# Mutating a minibinder against a ribosomal-protein-alanine N-acetyltransferase

The target is the ribosomal-protein-alanine N-acetyltransferase of *Bifidobacterium simiarum*.

Target sequence: MIREFTDNDIMRMAELEADLFGRGAWSESMIRQELEAPARSYFAEAPSEHEPMRGYAGFWYDGDDAELMTIGVDRQHQRQGIANALMRRLIDEAKAKGARRMLLEVRVDNEPALALYRSFGFEMMGRRKRYYQPEGIDAFTMSLELNPWTVGFHGTGEHESLEQENKQGNGGDES

Starting binder sequence: MKEILKLVLRMLRHFRPGQTEDEAEYFVPDEDGNRVLVEITLYRDPDDPNSDVVHVVIEIRGRTFEELMPQLEAR

Modelled complex:
């Protein structure tokens, strides 16, 4: 089941990061710093509320775009639909926050991730040369248009209303 | 133009001290919705990789540019 990520998940996430990403892994302190930063939305997948997390994902919302920061699934539970469920949860949350689109980078050689993102409708937007170091692997930049359009509704989902931006520390109307 | 500026700022967010070059290419819609290839290069003087001066080069390429020039001149 998908639930909000909490401080109790940080050590488990650090373990999964080390296994999944090697030299690119976030440390426990980096994970804690990310969770304390503003405008982040992180979720966990676990068999039940009290069982160890099997996967995690999160994004940063800059007021226009939602940027996927990380997604990881325990190697022993991959190909069981966990990444798919996490992605659906992120997309739903980004839509609820009014994001115009979701952006991500992915290694050009990560075929399983590319297949997953394409299945959600992500499209090629660009390419970053030698983005992943030290290997020098390029990244594709992909985007998913979220269009905060709410199915035949009368325009409130895309409203430029100051209410939501103002709640983010009342900085929304300084623009 | 706003999209290109957003892409430059996004690239700058990840351009670290000590890094001398970052290159990307993007498909960016023009005013008519045609996709245009935009290449963005960030660089520092390779002899001063910790400089606070970053150079930005933006190259715009496409057959659409050639097709649009006669129409712009006719207006």
């Amino acid at each position: 089941m998908i639930r909000e990520f909490t401080d109790n998940d940080i050590m488990r996430m650090a373990e999964l990061e080390a296994d999944l990403f090697g030299r690119g892994a976030w440390s426990e302190s980096m994970i804690r710093q990310e969770l304390e930063a503003p405008a982040r939305s992180y979720f966990a997948e676990a068999p039940s509320e009290h069982e160890p997390m099997r996967g995690y994902a999160g994004f940063w919302y800059d007021g226009d775009d939602a940027e996927l920061m990380t997604i990881g699934v325990d190697r022993q539970h991959q190909r069981q639909g966990i990444a798919n469920a996490l992605m659906r949860r992120l997309i739903d949350e980004a839509k609820a926050k009014g994001a115009r689109r979701m952006l991500l980078e992915v290694r050009v050689d990560n075929e399983p991730a590319l297949a997953l993102y394409r299945s959600f409708g992500f499209e090629m937007m660009g390419r970053r040369k030698r983005y992943y170091q030290p290997e020098g692997i390029d990244a594709f930049t992909m985007s998913l248009e979220l269009n905060p359009w709410t199915v035949g509704f009368h325009g409130t989902g895309e409203h430029e209303s100051l209410e939501q931006e103002n709640k983010q520390g009342n900085g929304g109307d300084e623009s | 133009m706003k999209e290109i500026l957003k892409l430059v700022l996004r690239m700058l967010r990840h351009f670290r001290p000590g890094q001398t070059e970052d290159e990307a290419e993007y498909f960016v819609p023009d005013e008519d919705g045609n996709r245009v290839l935009v290449e963005i290069t960030l660089y520092r003087d390779p002899d001063d990789p910790n400089s606070d001066v970053v150079h930005v080069v933006i190259e715009i390429r496409g057959r659409t540019f050639e097709e649009l020039m006669p129409q712009l001149e006719a207006r």

All structures and effects on binding described here are computed predictions, not measurements.

## 1. Binder position 13

Within the binder, lysine in place of Arg13 leaves predicted affinity about the same. Both side chains reach from the first helix to pack against target Trp60 and form a salt bridge with target Glu67, so either long, positive residue seems to serve. The starting sequence remains the working design.

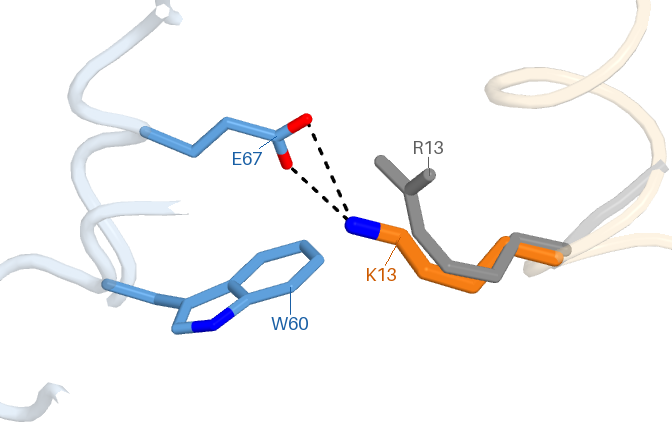
Lysine (orange) in place of Arg13 (gray), with target Trp60 and Glu67 (blue). Only one of the repeated predictions is pictured each time, with dashes for its possible hydrogen bonds; the text follows the consensus of the predictions, so the two can differ.

## 2. Binder position 23

When asparagine is introduced in place of Glu23, predicted binding is essentially unchanged. This first-strand position loses its salt bridge to target Lys129 but keeps its packing and backbone hydrogen bond with that residue. The charge pair appears dispensable, and the working design stands.

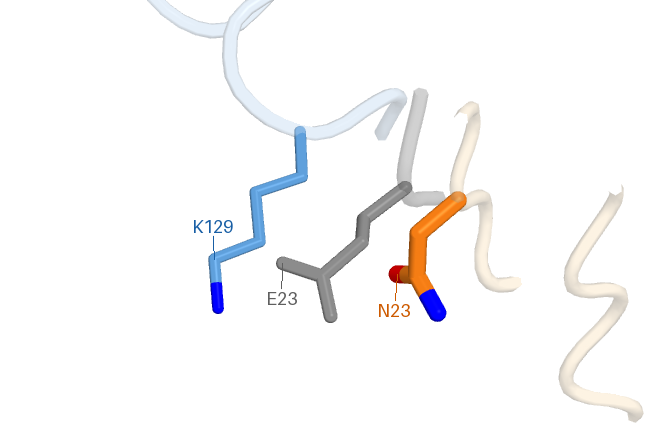
Asparagine in place of Glu23, beside target Lys129.

## 3. Binder positions 10, 22 and 23

With glutamate in place of Arg10, serine in place of Asp22 and lysine in place of Glu23, the binder is expected to bind far less strongly. The mutant has no reliable placement on the target and is dropped.

Arg10, in the first helix, normally packs against target Glu67 and Leu103 and pairs with Glu67 and Glu105, acids that would likely repel a glutamate. The strand mutations also remove salt bridges to target Arg128 and Lys129. Any of these could contribute.

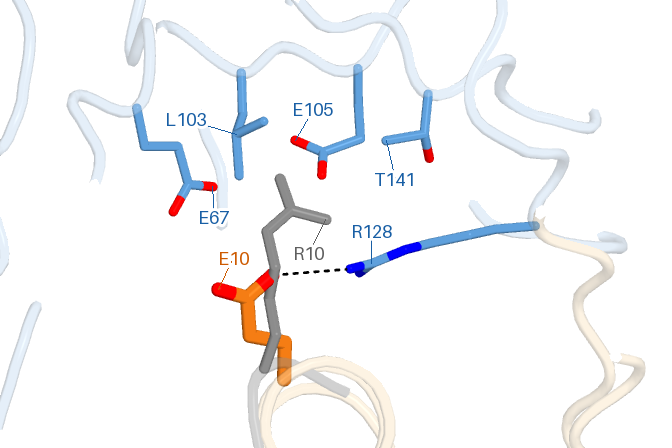
Glutamate in place of Arg10, with target Glu67, Leu103, Glu105, Arg128 and Thr141.

## 4. Binder positions 3, 10 and 23

Phenylalanine in place of Glu3, glutamate in place of Arg10 and aspartate in place of Glu23 together sharply decrease predicted affinity. The complex is again uncertain, and the mutant is discarded. Phenylalanine cannot make Glu3's salt bridge to target Arg101, while aspartate keeps the charge at 23. The charge reversal at 10, shared with the previous mutant, is a plausible but unisolated cause.

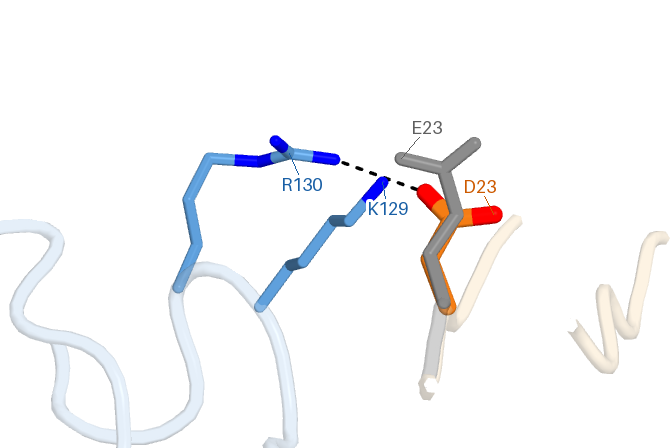
Aspartate in place of Glu23, with target Lys129 and Arg130.

## 5. Binder position 27

When histidine is introduced in place of Phe27, modelled binding stays much the same. Both residues hydrogen-bond from the first strand to target Met125, backbone to backbone, which requires no particular ring. Phe27 stays.

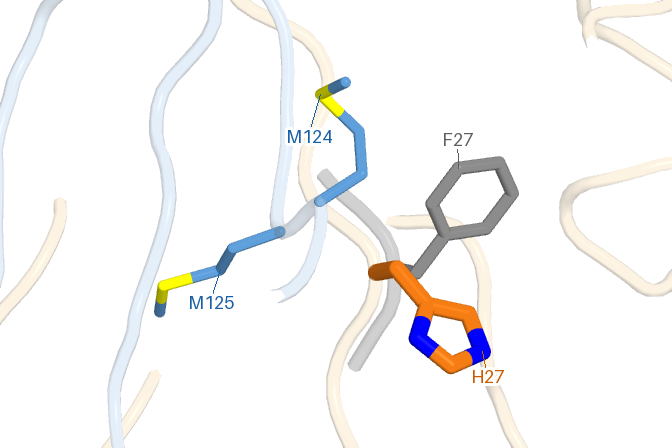
Histidine in place of Phe27, near target Met124 and Met125.

## 6. Binder position 26

Given aspartate in place of Tyr26, the binder is predicted to bind much less strongly, and no dependable complex emerges. The tyrosine lies against target Gly126 and Thr141. Glycine has no side chain, leaving room for a broad ring, and a short, charged aspartate probably covers that surface poorly. Tyr26 is retained.

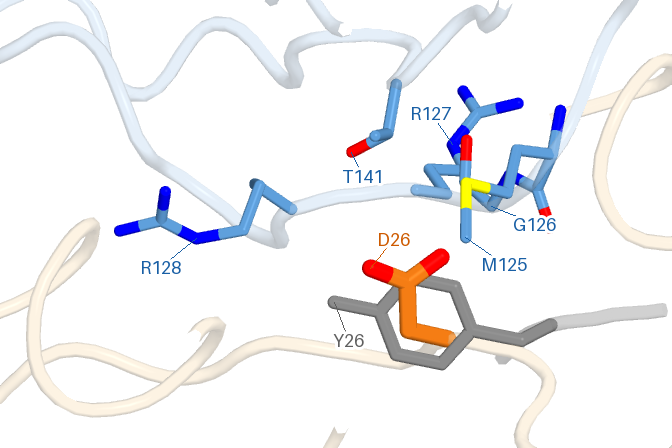
Aspartate in place of Tyr26, with target Met125 through Arg128 and Thr141.

## 7. Binder position 23

Methionine in place of Glu23 does not appreciably alter predicted affinity. Like asparagine, it gives up the salt bridge to target Lys129 while preserving the packing and backbone bond. The position seems to tolerate both polar and nonpolar neutral residues. The working design is unchanged.

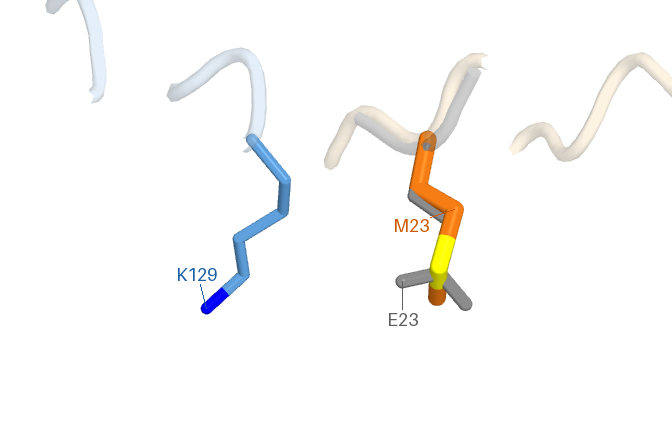
Methionine in place of Glu23, beside target Lys129.

## 8. Binder position 14

When aspartate is introduced in place of His14, predicted binding is improved. The histidine, in the first helix, only grazes target Arg128 and Tyr131, whereas aspartate forms a salt bridge with Arg128. That arginine already pairs with binder Asp22 but also lies near the binder's positive Arg10, so another acid plausibly eases the local charge balance. This mutant becomes the working design.

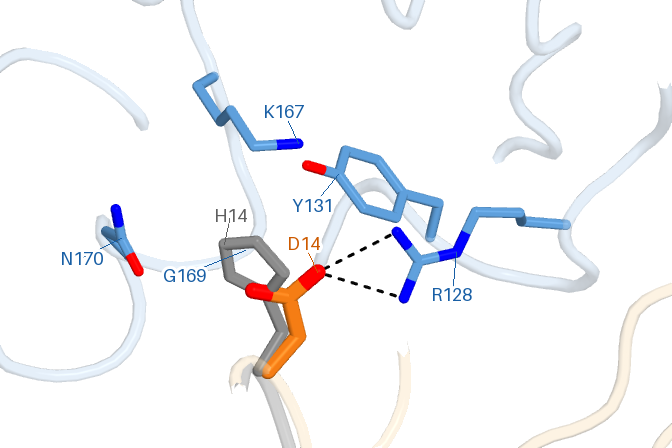
Aspartate in place of His14, with target Arg128, Tyr131, Lys167, Gly169 and Asn170.

## 9. Binder position 27

With tryptophan in place of Phe27, the binder is expected to bind about as strongly. The backbone bond to target Met125 persists and the larger ring adds no contact, echoing the histidine result. The mutation is not adopted here.

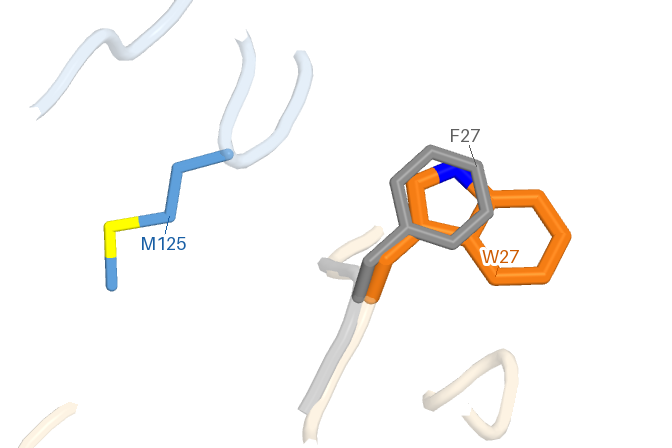
Tryptophan in place of Phe27, beside target Met125.

## 10. Binder positions 13, 14 and 22

Asparagine in place of Arg13, glutamate in place of Asp14 and tryptophan in place of Asp22 greatly decrease predicted affinity, and the mutant is set aside.

The shorter Asn13 loses hold of target Trp60 and Glu67, while Glu14 keeps the salt bridge to target Arg128. Trp22 trades its position's salt bridge for packing on target Arg128 and Tyr131 and a hydrogen bond to the Lys129 backbone. Binder Tyr26 gains a hydrogen bond to Arg128, but binder Leu7 and Arg10 lose their packing on target Met125 and Leu103. The helix may be seated less well, though no single mutation can be blamed.

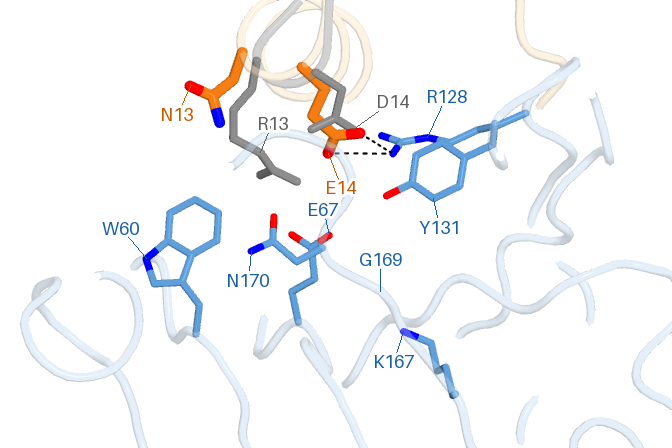
Glutamate in place of Asp14 and asparagine in place of Arg13, with target residues including Trp60, Glu67 and Arg128.

## 11. Binder positions 7, 14 and 24

When methionine in place of Leu7, asparagine in place of Asp14 and glutamine in place of Ala24 are introduced, predicted binding is severely weakened. With no trustworthy complex to inspect, explanations are tentative. Asparagine lacks the charge that pairs with target Arg128, glutamine may crowd the spot where Ala24 packs against that arginine, and methionine may fit target Met125 differently from leucine. None is carried forward.

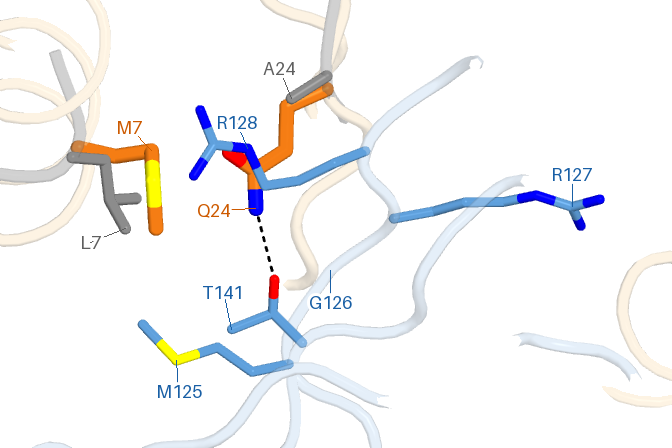
Glutamine in place of Ala24 and methionine in place of Leu7, with target Met125 through Arg128 and Thr141.

## 12. Binder position 14

Carrying methionine in place of Asp14, the binder is predicted to bind less strongly. The salt bridge to target Arg128 gives way to glancing contacts with Arg128, Glu67, Glu105, Tyr131 and others. As with histidine, loose contact seems a poor substitute for a charge pair. Asp14 stays.

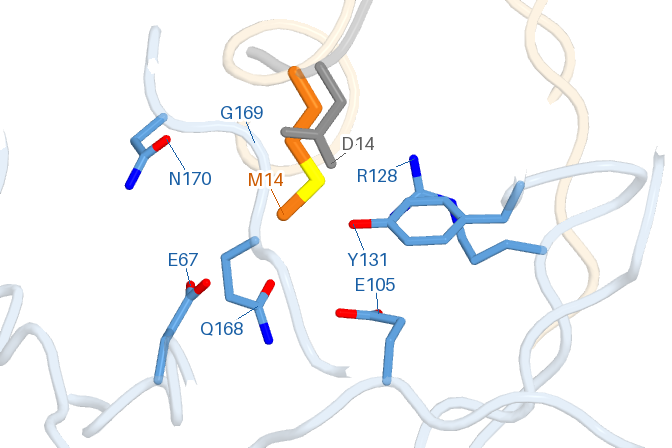
Methionine in place of Asp14, among target residues including Glu67, Glu105, Arg128 and Tyr131.

## 13. Binder position 11

Threonine in place of Met11 decreases predicted affinity. Both only brush target Arg128, so the contacts do not explain the loss. Threonine's branched side chain may suit the first helix less well. Met11 is kept.

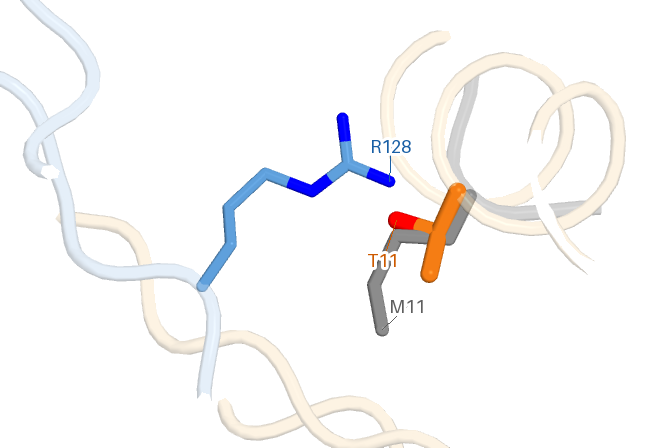
Threonine in place of Met11, near target Arg128.

## 14. Binder position 26

When aspartate in place of Tyr26 is introduced into the working design, now carrying Asp14, predicted binding is greatly weakened. The tyrosine here packs on target Met125 and Thr141, and without it the binder again finds no convincing placement. The added salt bridge apparently cannot compensate, and the mutant is dropped.

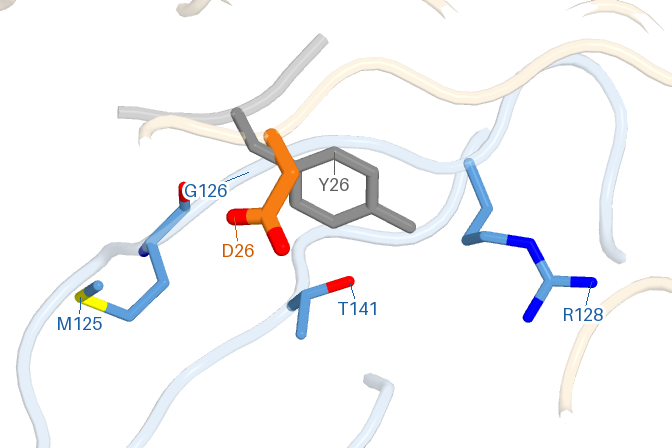
Aspartate in place of Tyr26, with target Met125, Gly126, Arg128 and Thr141.

## 15. Binder position 26

With proline in place of Tyr26, the binder is expected to bind far less strongly. Proline only skims target Met125 and Gly126. Binder Glu25 gains packing on target Lys129, but binder Leu7, Arg10 and Ala24 lose theirs on target Met125, Leu103 and Arg128, respectively. Proline fits strands poorly and, like aspartate, lacks the broad aromatic face that may seat the binder. Tyr26 remains.

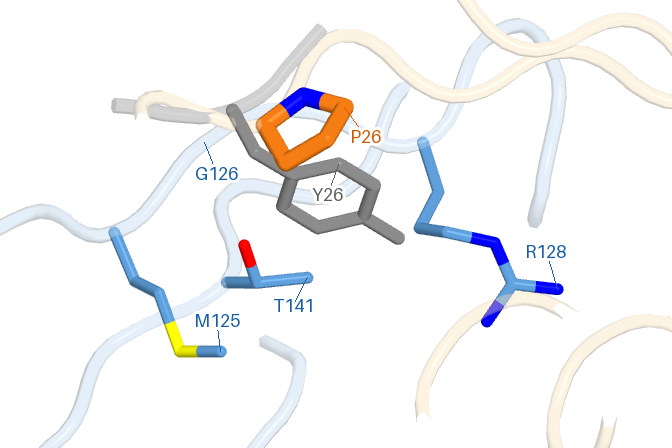
Proline in place of Tyr26, with target Met125, Gly126, Arg128 and Thr141.

## 16. Binder positions 3, 23 and 26

Arginine in place of Glu3, aspartate in place of Glu23 and arginine in place of Tyr26 steeply decrease predicted affinity. The mutant has no well-defined complex and is discarded. Arg3 would face target Arg100 and Arg101, both salt-bridge partners of Glu3 in the working design. Asp23 shortens the acid beside target Lys129, and position 26 again loses its ring. Their separate effects are unknown.

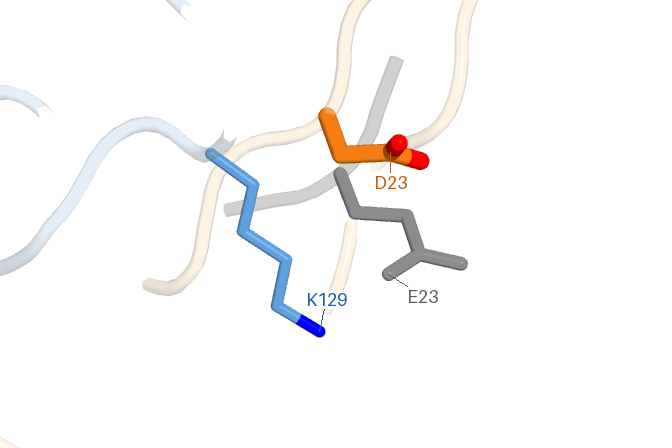
Aspartate in place of Glu23, beside target Lys129.

## 17. Binder positions 27, 35 and 60

When tryptophan in place of Phe27, lysine in place of Arg35 and tyrosine in place of Ile60 are introduced, predicted binding is improved, and this mutant becomes the working design.

The contacts do not account for the gain. Trp27 keeps the backbone bond to target Met125. Position 35, in the second strand, loses its faint touch on target Met124, and position 60, in the third, has no lasting target contact before or after. Since Trp27 alone made little difference, the other mutations or the combination may act indirectly, perhaps through the binder's fold.

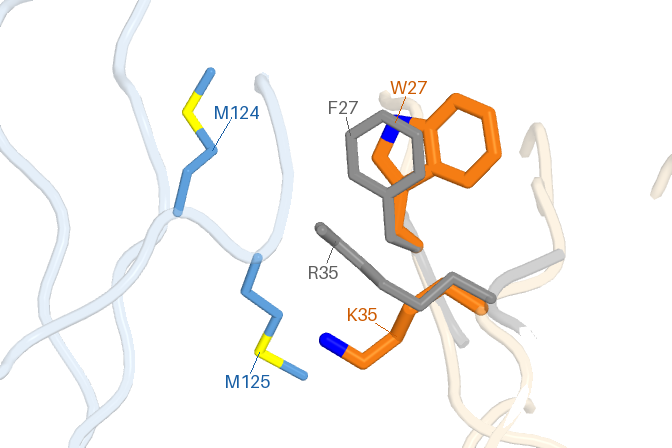
Tryptophan in place of Phe27 and lysine in place of Arg35, near target Met124 and Met125.

## What the predictions favor

The best design carries Asp14, Trp27, Lys35 and Tyr60. Its interface is modelled with confidence, and its predicted binding is far better than that of the starting sequence.

Final binder sequence: MKEILKLVLRMLRDFRPGQTEDEAEYWVPDEDGNKVLVEITLYRDPDDPNSDVVHVVIEYRGRTFEELMPQLEAR

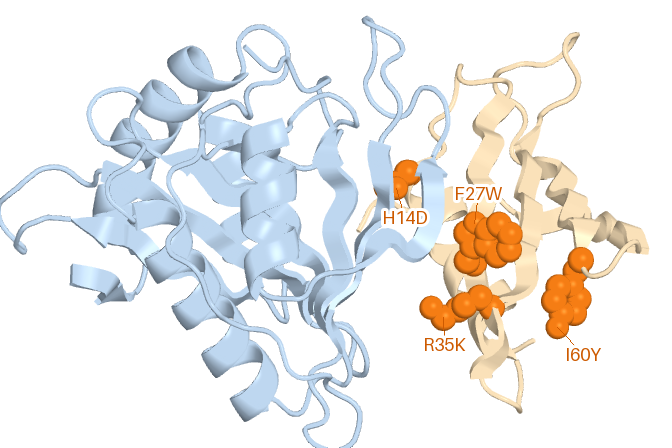
The final complex, with the target pale blue, the binder pale orange and the mutated side chains as orange spheres.

The predictions favor a binder strand whose positions 23, 25 and 27 pair by backbone hydrogen bonds with target Lys129, Arg127 and Met125. Side chains at 23 and 27 have latitude. Position 26 favors tyrosine, packed over target Met125, Gly126 and Thr141, while a small alanine at 24 rests against target Arg128.

Alongside, they favor a helix that matches the target's charges. Binder Glu3 meets target Arg100 and Arg101, Lys6 meets Asp62, Asp64 and Asp65, and Arg10 meets Glu67 and Glu105 while packing on Leu103. Arginine or lysine at 13 lies against target Trp60. Aspartate at 14 joins binder Asp22 in pairing with target Arg128 and gives the only predicted gain traced to a single mutation.

The clearest things to avoid are aspartate or proline at 26, histidine or methionine at 14, and threonine at 11. Reversing the charge at 3 or 10, shortening 13, removing the acid at 22 and enlarging 24 also look unfavorable, though each was tried only alongside other mutations.